Side-chain changes in a minibinder against bacterial NADH-quinone oxidoreductase subunit C

The target, NADH-quinone oxidoreductase subunit C: MSFRIYNILADRFGKDTLLYFDDTLNPYIQVAPELIQTLCIFMRYNPALKFSFLFSLCGVDYPEKNQITMVYHLFSMKQKMLWVLKTSVRREHPELESIESVWKTAGWFEREIYDLLGVKFTNHSNMKRLLLPDGWVGHPLRKDYEEPLFYHDMETSRHRVS

The starting binder: MDVADWVTEQIEEVFKLIDEIENPEIKKRLKTMMEPIMEQFMDFIKDSKHDKEQDRELKRIVDELFRRLRKKIRRLNKS

The two are predicted to dock like this:
Amino acid sequence: MSFRIYNILADRFGKDTLLYFDDTLNPYIQVAPELIQTLCIFMRYNPALKFSFLFSLCGVDYPEKNQITMVYHLFSMKQKMLWVLKTSVRREHPELESIESVWKTAGWFEREIYDLLGVKFTNHSNMKRLLLPDGWVGHPLRKDYEEPLFYHDMETSRHRVS
Amino acid sequence: MDVADWVTEQIEEVFKLIDEIENPEIKKRLKTMMEPIMEQFMDFIKDSKHDKEQDRELKRIVDELFRRLRKKIRRLNKS
Repeated sequence: MSFRIYNILADRFGKDTLLYFDDTLNPYIQVAPELIQTLCIFMRYNPALKFSFLFSLCGVDYPEKNQITMVYHLFSMKQKMLWVLKTSVRREHPELESIESVWKTAGWFEREIYDLLGVKFTNHSNMKRLLLPDGWVGHPLRKDYEEPLFYHDMETSRHRVS
Repeated sequence: MDVADWVTEQIEEVFKLIDEIENPEIKKRLKTMMEPIMEQFMDFIKDSKHDKEQDRELKRIVDELFRRLRKKIRRLNKS
């Protein structure tokens, strides 16, 4: 089943654009970030595929590779399976096209990733912090994150020792 | 309980947790972002006429997603 779906994608997008990994517990495809939205549109709307549900979208920080990797879990009732897509962006200018127009639930996940990891999703309807206050500095799920000094200064109320 | 009623109960539990958030701007943001989530779930359920096996699989997937949402929101309430 996974290989059949890969062949459909390879016929549409070209084998050279897709890295297929089928020797893991969960097969996945890795693609360039520039392809992610077009691939997602095809996966949702192609009658043989119908991945109509975005189950999750998360980011993983790989400082040693200078990358942040987005992991998309797509579900199709027609195929009765979860499918995994991955794409990576550079940590210095982490940006890629939003898939909010494909699955509205991506709006939440993308704002969460922006908030915690700093990846900007272009063409998102409202790319702003979701879980952290507006005054928060930085992106706390990055592995090299350091708390800002003014945040520690707000904790100087240690003079209120109980 | 049918799938639509069950999903509605999950959504209501998420709104209850959001209502406990002290920061009014974060509360407002999360309520706003729940609207597209609700719409997509209801559209997905309406467009599917599922047998019992498909309903069970849908419930498993939706339950895991709502569990993750509730966990994230609870972490905000504990800060």

All structures and outcomes here come from computation rather than measurement.

The binder variant L30F+E57G+L65M ranks worse than the starting design, which serves as the reference. Phe30 keeps target Trp108 but trades Leu130 for Leu131, while Met65 preserves the packing on target Phe53 and Phe55. Gly57 gives up only a glancing contact. Binder Ile37 loses target Thr105 and Trp108, perhaps because the bulkier ring at 30 disturbs the fit of helix 2.

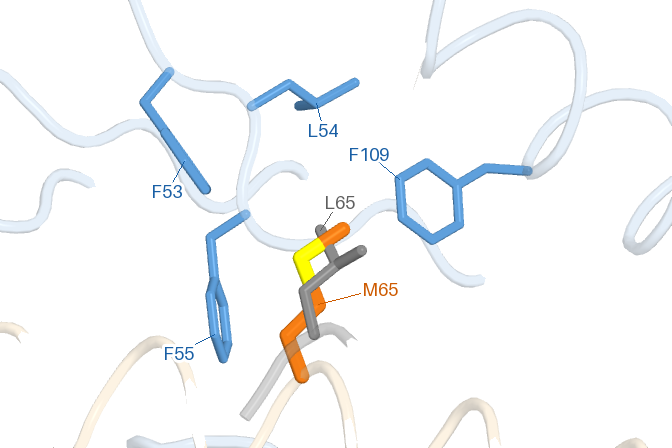
L65M near target Phe53, Phe55 and Phe109, with the old side chain gray, the new one orange and target residues blue. Here and below, any dashes link polar atoms that lie close in one sampled model; the description keeps to bonds found in a majority of the models.

L30A+I37L+F41Y is far inferior by the score, with no reliable placement on the target. In the reference, binder Leu30 and Ile37 both rest on target Trp108, and Phe41 on target Phe53. Shrinking, reshaping and adding a hydroxyl may each upset this nonpolar face.

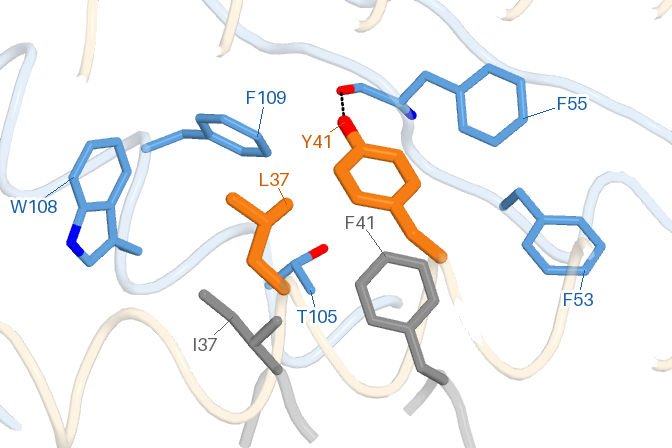
I37L and F41Y near target Phe53, Thr105 and Trp108.

With R29H+M34L+E57P, the modelled interface deteriorates sharply and the binding mode becomes uncertain. The changes replace binder Arg29, which pairs with target Asp134, and Met34, which touches target Trp108. Proline, lacking a backbone NH, may also disrupt helix 3.

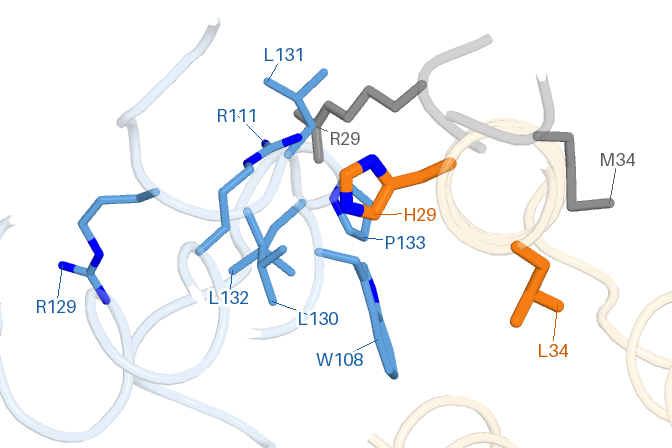
R29H and M34L near target Trp108, Arg111 and Leu130.

F41E+L65I+R68D ranks far worse and yields no dependable complex. The original side chains cover target Phe53 and Phe55, and placing carboxylates against those rings is probably costly.

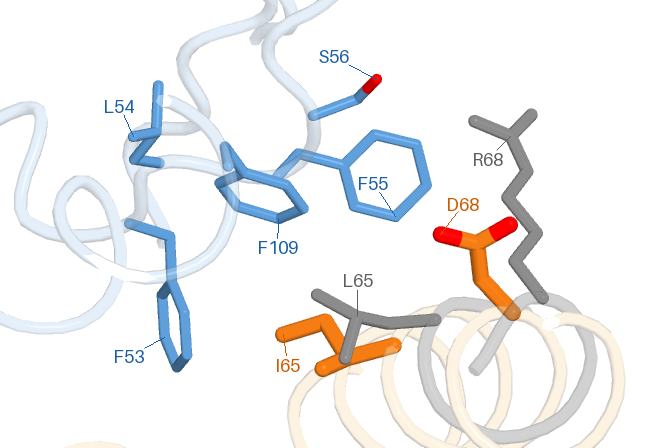
L65I and R68D near target Phe53, Phe55 and Phe109.

R29S+M33Q+Q54D is inferior by the score, and the binder docks differently. Ser29 hydrogen-bonds to target Trp108 in place of the arginine's link to Asp134. Gln33 leaves target Gly107 and Trp108 for Lys104 and the Thr105 backbone, and Asp54 forms a salt bridge with target Lys80. These polar contacts may not compensate for the lost methionine packing.

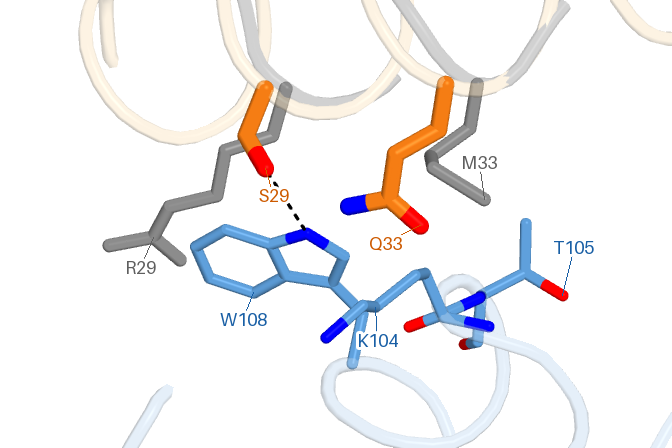
R29S and M33Q near target Lys104, Thr105 and Trp108, with the old binder laid onto the new pose.

R29K+L30N+F44Y ranks far worse, leaving the binder without a credible position. Lysine keeps the charge at 29, but asparagine puts a polar amide where leucine lay against target Trp108 and Leu130, a plausible liability. Position 44, originally on target Phe53, gains a hydroxyl.

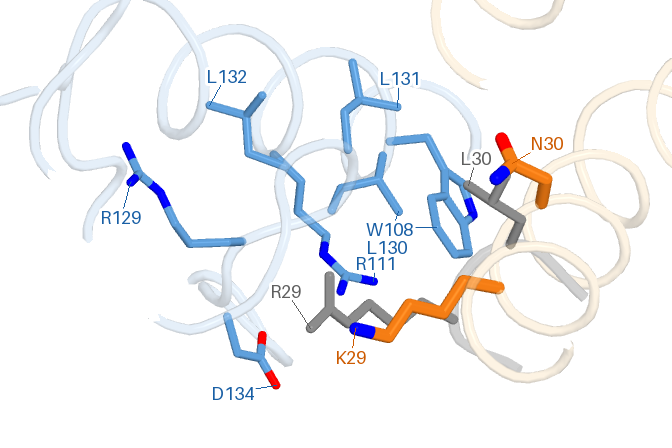
R29K and L30N near target Trp108, Leu130 and Asp134.

F44Y+L58F+I73L ranks about level with the reference, which is kept. Tyr44 moves from target Phe53 to Met77, Phe58 reaches both, and position 73 stays out of the interface. Binder Leu65 loses Phe53, so the packing seems merely redistributed. Tyrosine at 44 is tolerable, at least in this company.

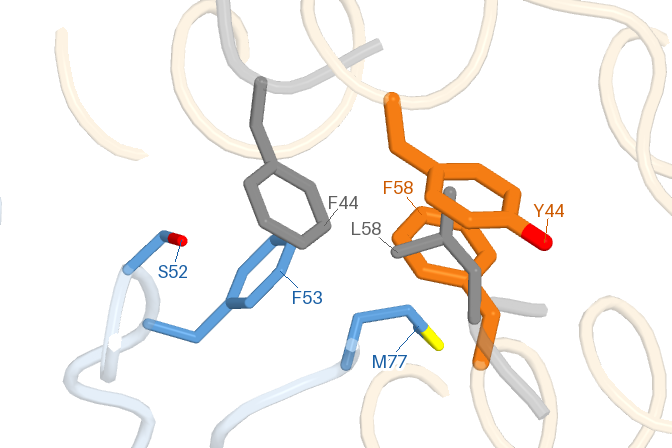
F44Y and L58F near target Ser52, Phe53 and Met77.

The modelled interface deteriorates severely with I26L+E39F+E53R, and no convincing arrangement emerges. In the reference, binder Ile26 sits on target Pro133, Glu39 pairs with target Lys104, and Glu53 grazes target Lys80. Removing acids and adding a positive charge near these lysines may be unfavorable.

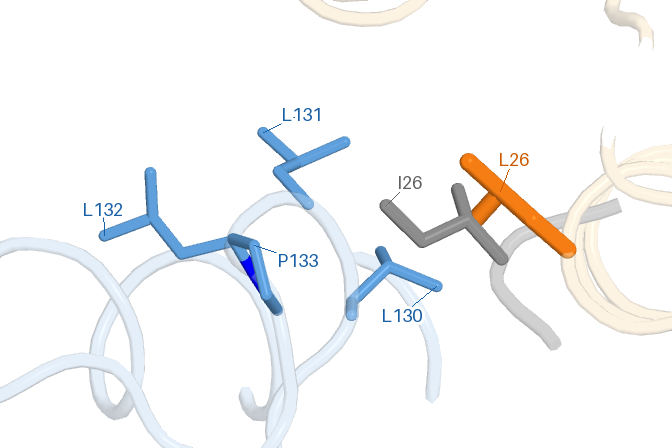
I26L near target Leu131, Leu132 and Pro133.

V7T+F44V+V62F ranks better and becomes the reference. Val44, though smaller, still touches target Phe53, and Phe62 reaches that ring from helix 3, where valine had no lasting contact. Thr7, in helix 1, stays off the target. Binder Asp43 also gains a salt bridge to target Lys104. The exchange of bulk between helices may enclose Phe53 more snugly, although no change is tested alone.

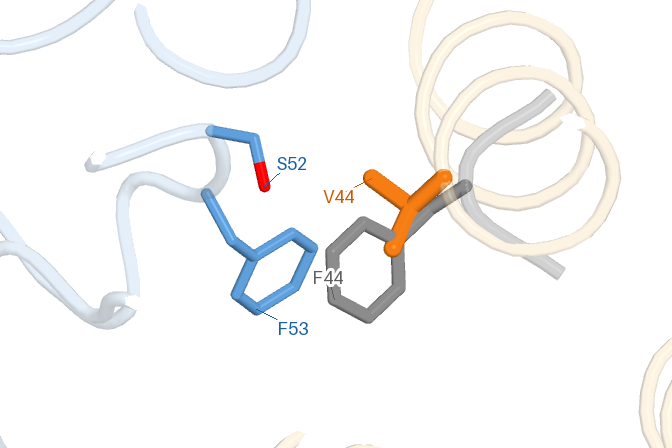
F44V near target Ser52 and Phe53.

D43I+E53D+L76P is far inferior to this new reference by the score. Ile43 forfeits the salt bridge to target Lys104, the shorter Asp53 loses one to target Lys80, and Pro76 no longer rests on target Leu131. Proline may additionally fray the end of helix 3.

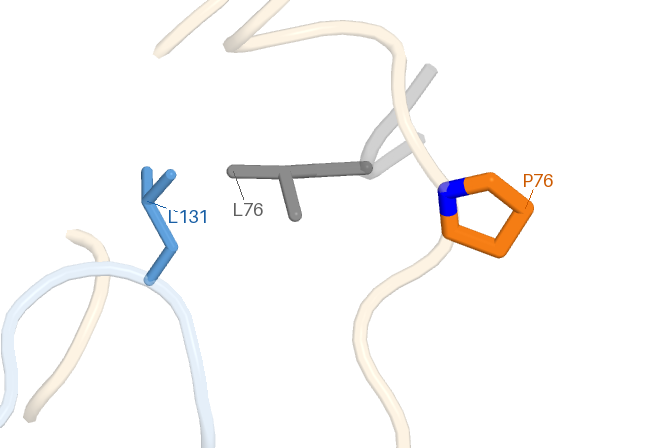
L76P near target Leu131.

Q40A+F62I+L69A ranks far worse, and the model cannot place the binder with confidence. Binder Gln40 had lain against target Phe53, Trp103 and Thr105 while hydrogen-bonding to the Lys104 backbone. Binder Phe62 had covered target Phe53, and Leu69 target Trp108. All the replacements are smaller and probably leave gaps.

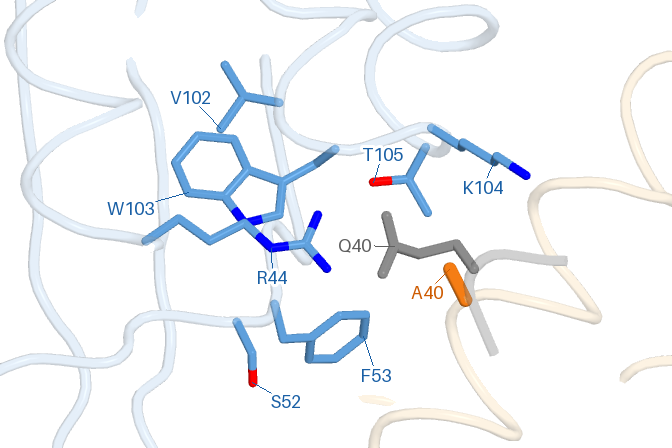
Q40A near target Phe53, Trp103, Lys104 and Thr105.

For I26F+M33E+F41V, the modelled interface deteriorates greatly, with no trustworthy docking. Glutamate brings a charge to the spot where binder Met33 nestles against target Gly107, Trp108, Arg111 and Leu130, and burying it could be expensive. The other changes add bulk beside target Pro133 and remove it beside target Phe53.

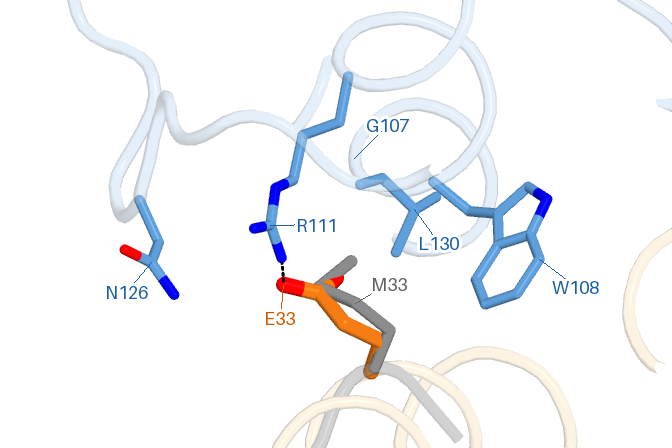
M33E near target Gly107, Trp108, Arg111 and Leu130.

L30Q+D43P+L69I ranks far worse, and the binder shifts. Gln30 abandons target Trp108 and Leu130 and only brushes Leu131. Pro43 loses the salt bridge to target Lys104 and may bend helix 2, while Ile69 fails to reach target Trp108. Weaker coverage of the tryptophan from both helices is a likely contributor.

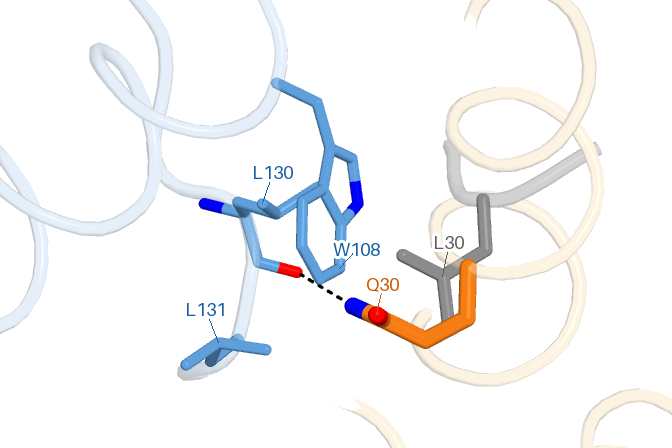
L30Q near target Trp108, Leu130 and Leu131.

T32E+F41V+Q54D is far superior by the score and becomes the reference. Asp54 keeps the contact with target Met77 and adds a salt bridge to Lys80. Val41 stays on target Phe53, and Glu32 has no steady partner. Elsewhere, binder Met34 settles on target Trp108, and Gln40 hydrogen-bonds to the target Ser52 backbone. Charge pairing and a closer fit may both help. Yet F41V and Q54D each appear earlier in variants that rank worse, so the accompanying changes matter and credit belongs to the combination.

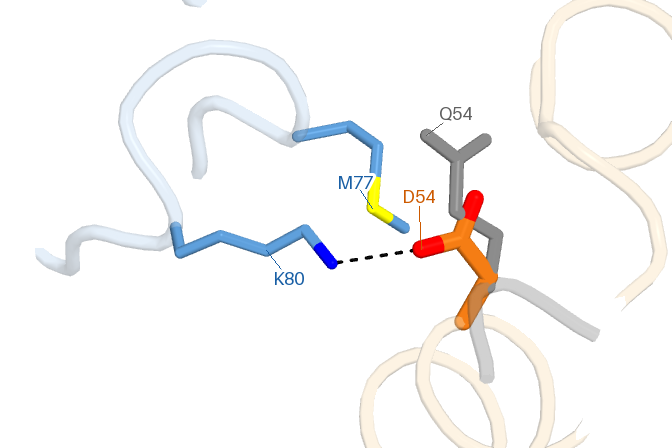
Q54D near target Met77 and Lys80.

R29A+P36L+L76Y scores much the same as the reference, which remains in place. In a shifted complex, Ala29 loses the salt bridge to target Asp134 but keeps Leu130 and hydrogen-bonds through its backbone to Trp108. It also sheds a possible repulsion from target Arg111. Leu36 touches target Thr105 instead of Lys104, and Tyr76 retains target Leu131 while hydrogen-bonding to Glu112. Gains and losses appear to cancel, so arginine at 29 is not indispensable.

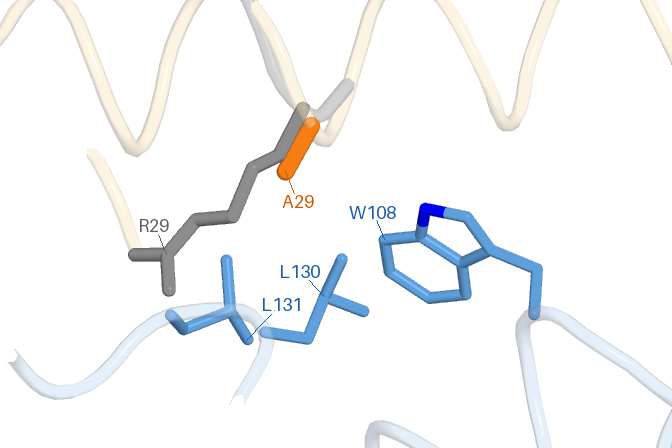
R29A near target Trp108, Leu130 and Leu131, with the old binder laid onto the new pose.

The best design overall carries V7T+T32E+F41V+F44V+Q54D+V62F. It ranks far better than the start, and its interface is predicted with confidence.

Final sequence: MDVADWTTEQIEEVFKLIDEIENPEIKKRLKEMMEPIMEQVMDVIKDSKHDKEDDRELKRIFDELFRRLRKKIRRLNKS

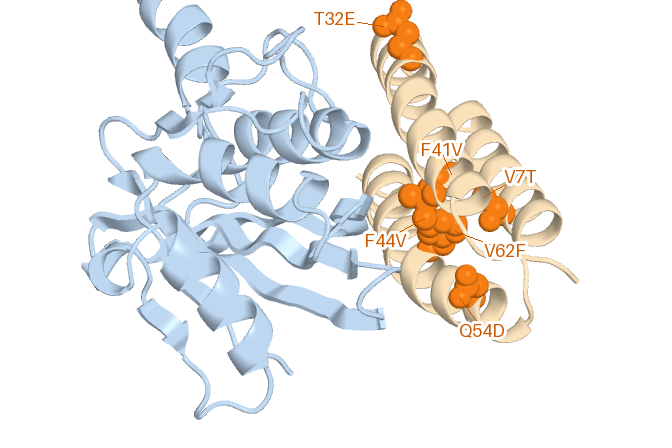
The whole final complex, with the target pale blue, the binder pale orange and side chains that differ from the start as orange spheres.

The predictions favor nonpolar coverage of two aromatic patches on the target. Trp108 and its neighbors take binder Leu30, Met33, Met34, Ile37 and Leu69, and every variant altering one of these ranks worse, though always alongside other changes. Target Phe53 is best served by valines at binder positions 41 and 44 together with Ile61 and Phe62, while binder Leu58 and Leu65 cover target Met77 and Phe109.

Around these patches, the predictions favor complementary polar groups: acids at binder positions 39 and 43 for target Lys104, an acid at 54 for target Lys80, and bases at 68 and 72 for target Glu112. Binder Gln40 supplies hydrogen bonds to the target backbone. Positions 29, 36 and 76 allow some variation. The changes to avoid, judging from these combinations, are polar or charged side chains at 30, 33 and 41, truncation at 40 or 69, and new prolines within the contacting helices.